# Reading an antibody interface with a bacterial cupin

A glutamate on a target loop, facing both charged and aromatic antibody side chains, is the most distinctive residue of this site. The target is a bacterial cupin type-2 domain-containing protein, and the binder is an antibody Fv. All structures and binding outcomes here are computer predictions, not measurements.

Target: MLWRRAGHSDDHRPRGRVKTFEAFRNLRPILLAEGLTARAVNGERITMALVDLEPHSKSPDHHHENEQLGFVVNGSIEFRVGTDTRVLHAGDSYVIPSHVPHQATAGAEGATVVDIFAPVRADWEKLERSDPAPGRWP

Starting design: VH: EVQLVESGGGLVQPGGSLKLSCAASGFTISDYDMNWVRQAPGKGLEWVARIRAKIKGGDTYYADSVKDRFTISRDDSKNTAYLQMNNLKTEDTAVYYCARLNFNSGFSFDYWGQGTLVTVSS VL: QTVVTQEPSLTVSPGGTVTLTCGSSTGVITGLGNVNWVQQKPGQAPRGLIGSISNRISGTPARFSGSLLGGKAALTLSGVQPEDEAEYYCLLWVARGYVFGGGTKLTVL

Predicted structure:
């Protein structure tokens, strides 16, 4: 079987505007839910998102097909995954298997987390976005 | 027992103003977001305005159809929410309902008032 | 400019099962969606049934259940009673506000 290194160059992105490198401050926040916004970077199979939670905000209890890993960058979250509940602070990580119900409540200072999903969050594509703005972190 | 009682409806000419009140009893509105929802005769429900609890920032939000003409407010010491309606139009004719939004219980519109009728007619 | 679409009317026999749907013009309703279901009987004020897609509000009969179905929100009534004859509205959070669907008139025959 014959193949070429040049033939393995990355596929040109359909819109021609996506860069290999991007600063989160340049991304338009996705309005996920009340008090929850995400600035997301999509690969072919994985979404990586920087999620900001307003003080005292609560995600709805929900589930999705995507496996989700994440960690807290700033602030605190009371996080329930399945039947396990724990208060997480900066540096604490979590794993949410596919279809497992989960719910998060931000502390009085709010929170920022990094969330990683596989497969990509295709359901986020058409959600409303705001103009780029500084998040809670960096 | 939780109750919301709207008042201040009536007949008004186009271009006029009215102020609606939503008096709450059986709970303290300071812990909740308050909303106005209206229903024109023979029509469905239309969300009008929301004011968040102070702990959530006290922000206000409006439907595009009423923006810049209506102002929602709250006086937590009187356990009452308000809707100031200015520059009223015939299409504002509706029953106006007050509704509580419980952001600690699934963001539920869990209690509703009986409504007050606003008629905007020449 | 979000439009929320519901079936205009549905009919069900007493004891039967019916599912009402609620779709958004802006795309799929996610598991983070803030969807409420509201009941209104003729000549009465609205009554909240379900918040956050599936959470029954206190006093909502167990025969009412909320879910996601094919990118839409769904309200399922199992074992329908004559008193369930009403108009049912879904209410969707849209960033800076809420949008009601047009309502589904449920007839119990």
């Amino acid at each position: 079987m014959l193949w070429r290194r040049a033939g393995h160059s990355d596929d040109h992105r359909p819109r021609g505007r996506v860069k290999t490198f991007e600063a989160f401050r340049n991304l338009r926040p996705i309005l996920l839910a009340e008090g929850l916004t995400a600035r997301a970077v999509n690969g072919e199979r994985i979404t990586m998102a920087l999620v900001d939670l307003e003080p005292h905000s609560k995600s709805p209890d929900h589930h999705h097909e995507n496996e989700q890993l994440g960690f807290v960058v700033n602030g605190s979250i009371e996080f329930r995954v399945g039947t396990d509940t724990r208060v997480l602070h900066a540096g604490d990580s979590y794993v949410i298997p596919s279809h497992v119900p989960h719910q998060a409540t931000a502390g009085a200072e709010g929170a920022t987390v990094v969330d990683i999903f596989a497969p990509v969050r295709a359901d986020w594509e058409k959600l409303e976005r705001s103009d780029p703005a500084p998040g809670r972190w960096p | 027992e939780v109750q919301l009682v709207e008042s201040g409806g009536g007949l008004v000419q186009p271009g006029g103003s009215l102020k609606l009140s939503c008096a709450a009893s059986g709970f303290t509105i300071s812990d909740y977001d308050m909303n106005w929802v209206r229903q024109a005769p023979g029509k469905g429900l239309e969300w009008v305005a929301r004011i968040r609890a102070k702990i959530k920032g006290g922000d206000t939000y409006y439907a595009d159809s009423v923006k810049d003409r209506f102002t929602i407010s709250r006086d937590d010491s009187k356990n009452t929410a308000y809707l100031q309606m200015n520059n009223l139009k015939t299409e504002d004719t509706a029953v106006y309902y007050c509704a509580r939004l419980n952001f600690n219980s699934g963001f539920s519109f869990d209690y509703w008032g009986q409504g007050t009728l606003v008629t905007v007619s020449s | 400019q979000t439009v929320v679409t519901q079936e205009p009317s549905l009919t069900v026999s007493p004891g039967g099962t019916v599912t009402l749907t609620c779709g958004s013009s802006t795309g799929v309703i996610t598991g983070l969606g803030n969807v409420n279901w509201v009941q209104q009987k003729p000549g009465q004020a609205p009554r909240g049934l379900i918040g956050s897609i599936s959470n029954r509000i206190s006093g909502t009969p167990a025969r009412f259940s909320g879910s996601l179905l094919g990118g839409k929100a769904a309200l399922t009534l199992s074992g329908v009673q004559p008193e369930d004859e009403a108009e049912y509205y879904c209410l969707l959070w849209v960033a800076r506000g809420y949008v009601f669907g047009g309502g589904t008139k449920l007839t119990v025959l």

Residues are numbered sequentially along each chain, not by an antibody scheme, and that glutamate is target E34. Each trial is compared with the current lead, initially the starting design.

## CDR-L1 and the heavy-chain loops

Problem 1. Light-chain L32 rests against target L32 and H62. True or false: light-chain L32D is predicted to impair recognition?

Solution. True, and severely. The variant has no reliable bound pose, probably because aspartate brings charge to a spot suited to nonpolar packing.

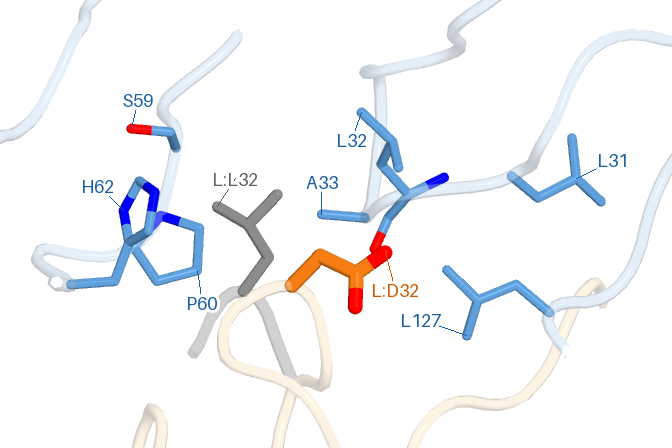
Light-chain L32D is overlaid on the earlier pose near target L32, P60 and H62, with the old side chain gray, the new one orange and target residues blue. The close-ups each come from a single predicted structure, whose polar contacts are dashed; the text goes by what most predictions agree on, which may be fewer bonds.

Problem 2. Heavy-chain R50 forms a salt bridge with target E34, while light-chain L32 meets target L32 and H62. Would you keep a variant combining heavy-chain R50Y with light-chain L32M?

Solution. Drop it; predicted binding suffers badly, and no convincing complex forms. Losing the charge pair or reshaping the leucine contact could each be responsible.

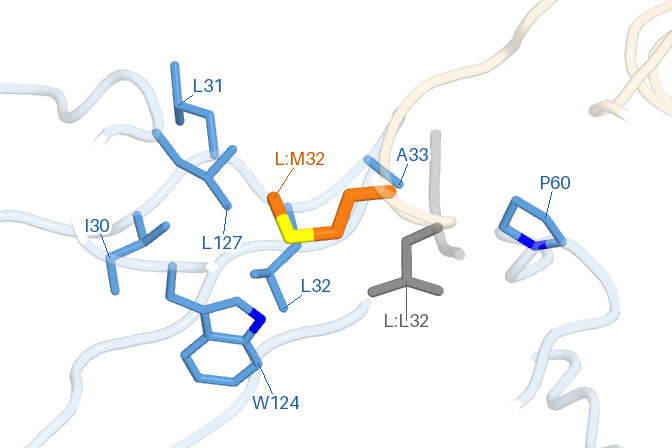
Light-chain L32M is overlaid on the earlier pose near target L32, P60 and W124.

Problem 3. Heavy-chain F103, in CDR-H3, only grazes target K58. Can F103V be regarded as beneficial?

Solution. No, it is predicted to be highly detrimental, leaving the antibody's placement uncertain. So slight a contact hardly explains this; the ring may instead support the loop's shape.

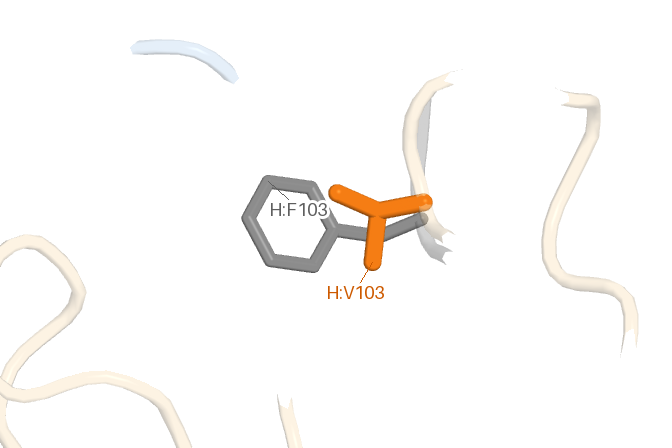
Heavy-chain F103V is overlaid on the earlier pose, with no target residue close enough to draw.

## CDR-L3 and the surroundings of target E34

Problem 4. Light-chain G97, in CDR-L3, has no persistent target contact. Could G97N weaken the interaction?

Solution. Unlikely; it is predicted to strengthen it, and G97N joins the current lead. The asparagine makes no lasting contact either, though light-chain L32 now also lies against target P60. The benefit may be indirect, perhaps from restricting a flexible loop.

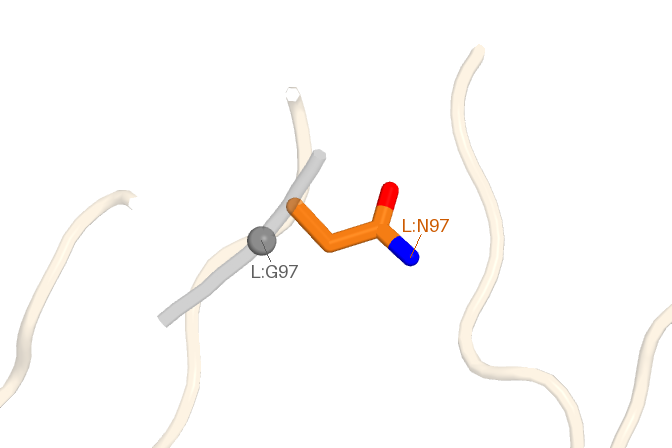
Light-chain G97N is shown, with no target residue close enough to draw.

Problem 5. Heavy-chain D33 sits near the like-charged target E34, while heavy-chain R52 forms salt bridges with target E34 and E54. Should I worry that D33T with R52G might wreck binding?

Solution. Yes, binding is predicted to worsen greatly, with no dependable pose. Losing the salt bridges may outweigh any relief from repulsion, but neither mutation is isolated.

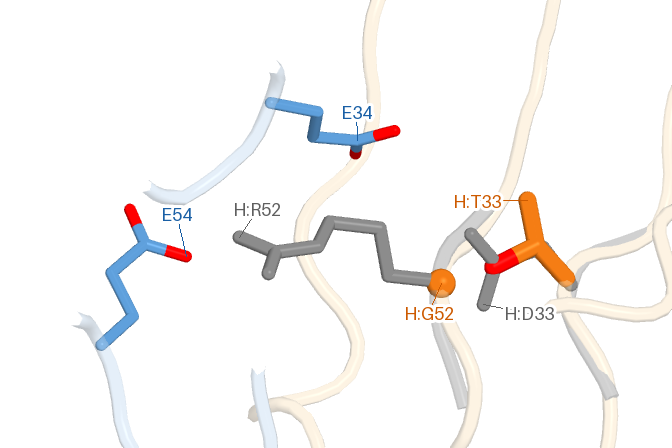
Heavy-chain D33T and R52G are overlaid on the earlier pose near target E34 and E54.

Problem 6. Heavy-chain F103 still just brushes target K58. Would F103V be a step backward now that the current lead carries light-chain G97N?

Solution. Yes, modelled binding again falls sharply, and the pose is unresolved. Valine apparently cannot replace the ring in either background.

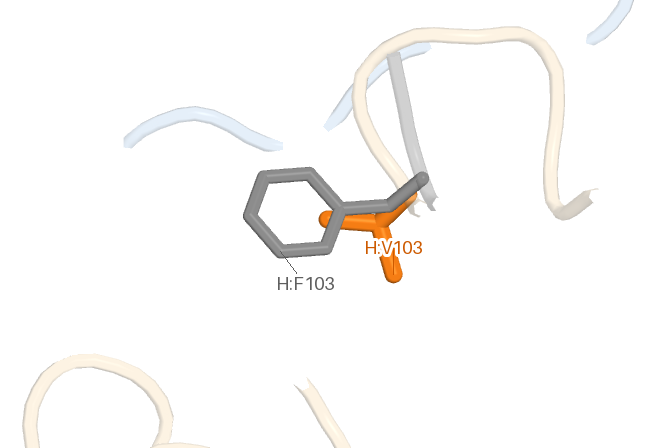
Heavy-chain F103V is shown, with no target residue within drawing range.

## The light-chain face near target A33 and P60

Problem 7. Light-chain S52 skims target P60, and light-chain W93 lies across target L31, A33 and E34. True or false: S52K with W93R is expected to impair recognition?

Solution. True; predicted recognition is far poorer, with no credible bound arrangement. Arginine may be a poor substitute for the broad ring, although the lysine could also contribute.

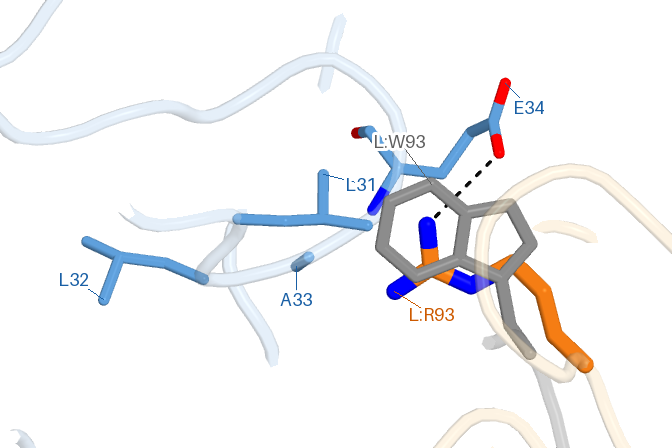
Light-chain W93R is shown with target L31, L32, A33 and E34.

Problem 8. Light-chain N34 makes no consistent contact with the target. Would you keep the N34Q variant or drop it?

Solution. Either way; predicted binding hardly shifts, so the current lead stays. The longer glutamine just reaches target E34 and P60, apparently too lightly to matter.

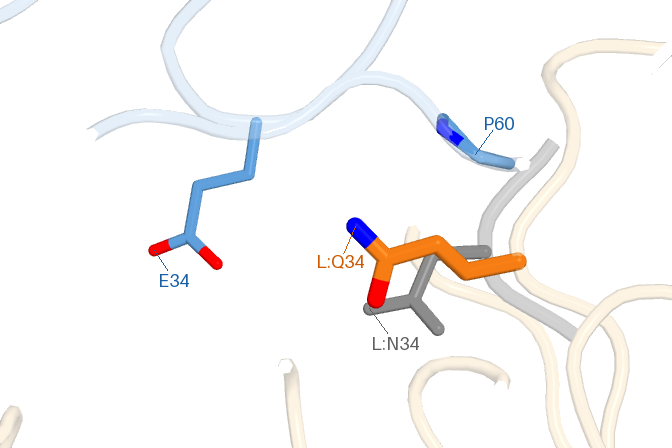
Light-chain N34Q is shown with target E34 and P60.

Problem 9. Light-chain W93 covers target L31, A33 and E34. Can W93S, on its own, be regarded as beneficial?

Solution. No, it is computed to be very detrimental, and no trustworthy pose emerges. Small, polar serine probably cannot cover this largely nonpolar stretch of the target.

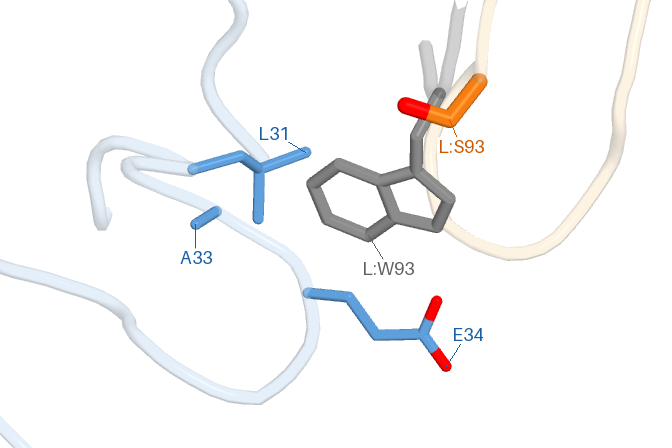
Light-chain W93S is shown with target L31, A33 and E34.

## CDR-H2 and the target glutamates

Problem 10. Heavy-chain R52 pairs with target E34 and E54. Is there reason to worry about R52K?

Solution. Yes, binding is predicted to worsen. Lysine keeps both salt bridges, and light-chain R96 gains contact with target L31, so the contacts do not explain the decline.

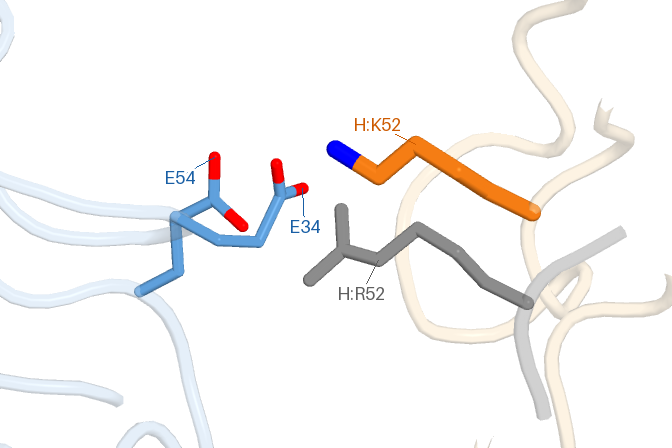
Heavy-chain R52K is shown with target E34 and E54.

Problem 11. Heavy-chain R50 pairs with target E34, and light-chain W93 sits on target L31, A33 and E34. Would heavy-chain R50N with light-chain W93Y be a step backward?

Solution. Yes, predicted binding worsens. Tyrosine keeps the ring's partners, while asparagine has no stable target contact. New salt bridges link heavy-chain K56 to target E34 and light-chain R96 to target E54. They seemingly fail to offset the lost arginine, the smaller ring, or both.

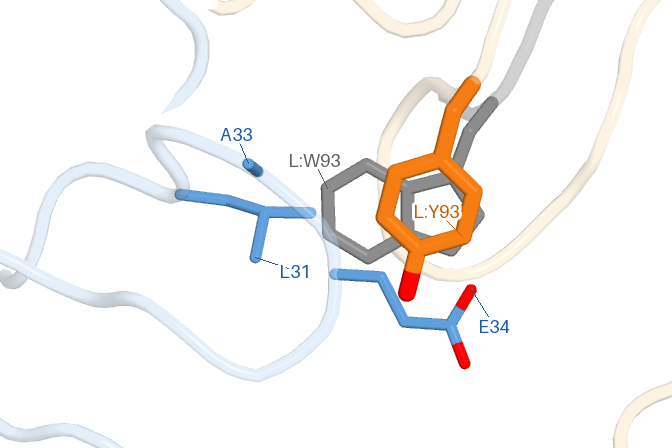
Light-chain W93Y is shown with target L31, A33 and E34.

Problem 12. Heavy-chain R52 bridges target E34 and E54, and light-chain G33 lightly touches target P60. True or false: heavy-chain R52N with light-chain G33P is predicted to impair recognition?

Solution. True, by a wide margin, and the complex has no settled geometry. Asparagine removes a positive charge and proline may distort CDR-L1; either could account for the loss.

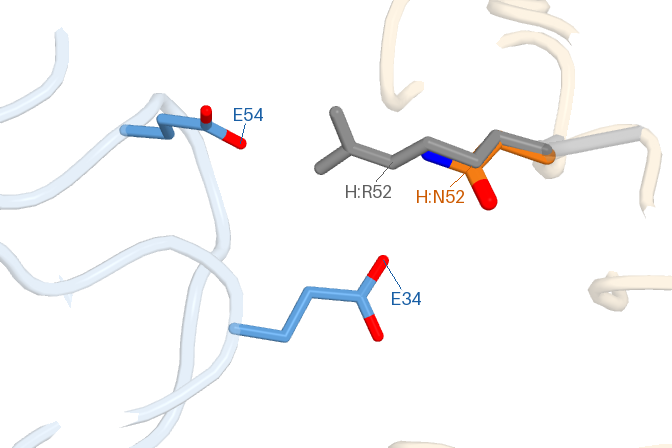
Heavy-chain R52N is overlaid on the earlier pose near target E34 and E54.

## CDR-L1, CDR-H2 and their charged neighbors

Problem 13. Light-chain G31 makes glancing contact with target P60 and H62, while light-chain N34 has no regular target partner. Would you keep G31D combined with N34Q?

Solution. Keep it; predicted binding improves greatly, and both mutations enter the current lead. Light-chain D31 packs against target H62 and H64 and forms a salt bridge with target R121, despite the nearby negative charge of target D123. Light-chain Q34 only brushes target A33, E34 and P60. Heavy-chain N104 gains a hydrogen bond to target K58, and heavy-chain F107 meets target S59.

Since N34Q alone changes little, the aspartate probably drives the gain by reaching partners that glycine cannot, though the mutations may cooperate.

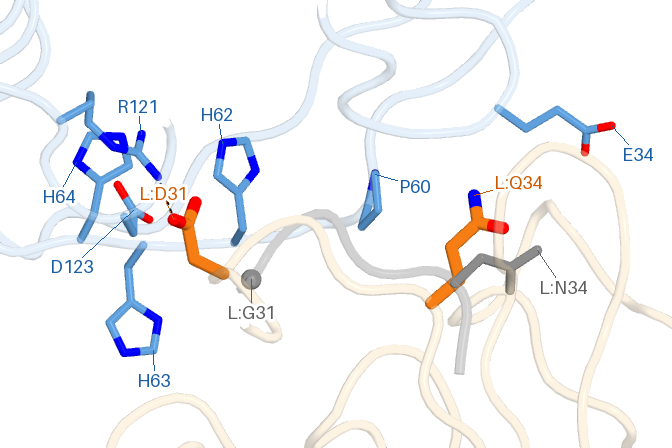
Light-chain G31D and N34Q are shown with target E34, P60, H62, H64, R121 and D123.

Problem 14. In the current lead, heavy-chain R52 lies against target E34 and forms salt bridges with it and target E54. Could R52K weaken the interaction here?

Solution. Unlikely; predicted binding stays similar, and the current lead is unchanged. Lysine retains only the salt bridge to target E34. The added light-chain contacts may make arginine less important than in trial 10.

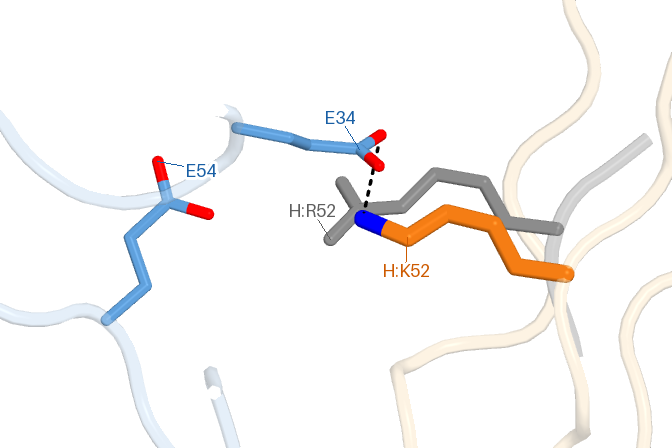
Heavy-chain R52K is shown beside target E34 and E54.

Problem 15. Light-chain T26 scarcely reaches target E128. Would T26Y be a step backward?

Solution. No, the prediction is more like standing still, and the mutation is not carried forward. Tyrosine does rest against target E128, but covering a charged loop residue may offer little.

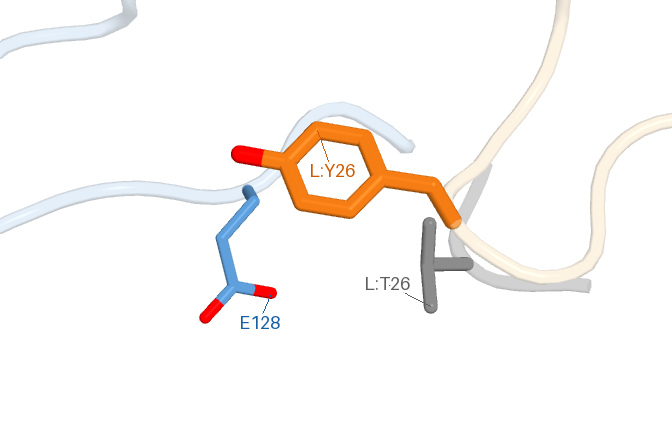
Light-chain T26Y is shown with target E128.

## The whole interface

The best design comes from trial 13 and carries light-chain G31D, N34Q and G97N. Its predicted binding is far better than the starting design's, and its interface is modelled with confidence.

Final design: VH: EVQLVESGGGLVQPGGSLKLSCAASGFTISDYDMNWVRQAPGKGLEWVARIRAKIKGGDTYYADSVKDRFTISRDDSKNTAYLQMNNLKTEDTAVYYCARLNFNSGFSFDYWGQGTLVTVSS VL: QTVVTQEPSLTVSPGGTVTLTCGSSTGVITDLGQVNWVQQKPGQAPRGLIGSISNRISGTPARFSGSLLGGKAALTLSGVQPEDEAEYYCLLWVARNYVFGGGTKLTVL

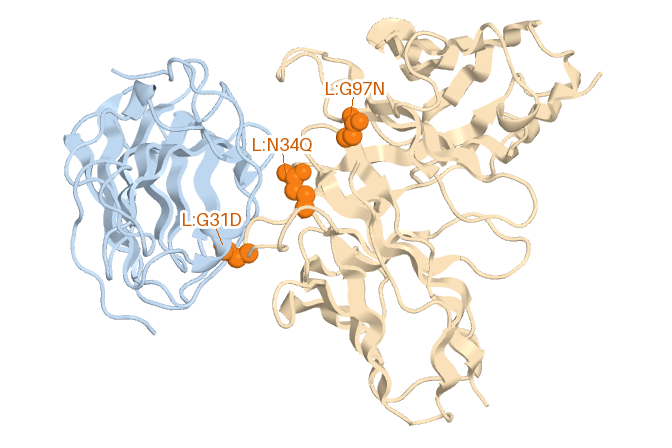
The final complex shows the target in pale blue and the binder in pale orange, with side chains that differ from the start as orange spheres.

What does this target want from a binder? The predictions favor positive side chains facing target E34 and E54, supplied by heavy-chain R50 and R52. Arginine is the safer choice at heavy-chain position 52, where lysine is tolerated in only one of two backgrounds. They also favor a large aromatic at light-chain position 93 over target L31, A33 and E34, and leucine at light-chain position 32 against target L32, P60 and H62.

Aspartate at light-chain position 31, tested only alongside N34Q, appears to suit target H62, H64 and R121. Heavy-chain F103 and light-chain N97 are favored too, possibly for loop shape, while heavy-chain N104 and F107 contact the target loop from K58 to P60 but remain untested.

The predictions argue against aspartate at light-chain position 32, serine at light-chain position 93 and valine at heavy-chain position 103. Every variant that removes the charge of heavy-chain R50 or R52 also fares worse, although each carries a second mutation.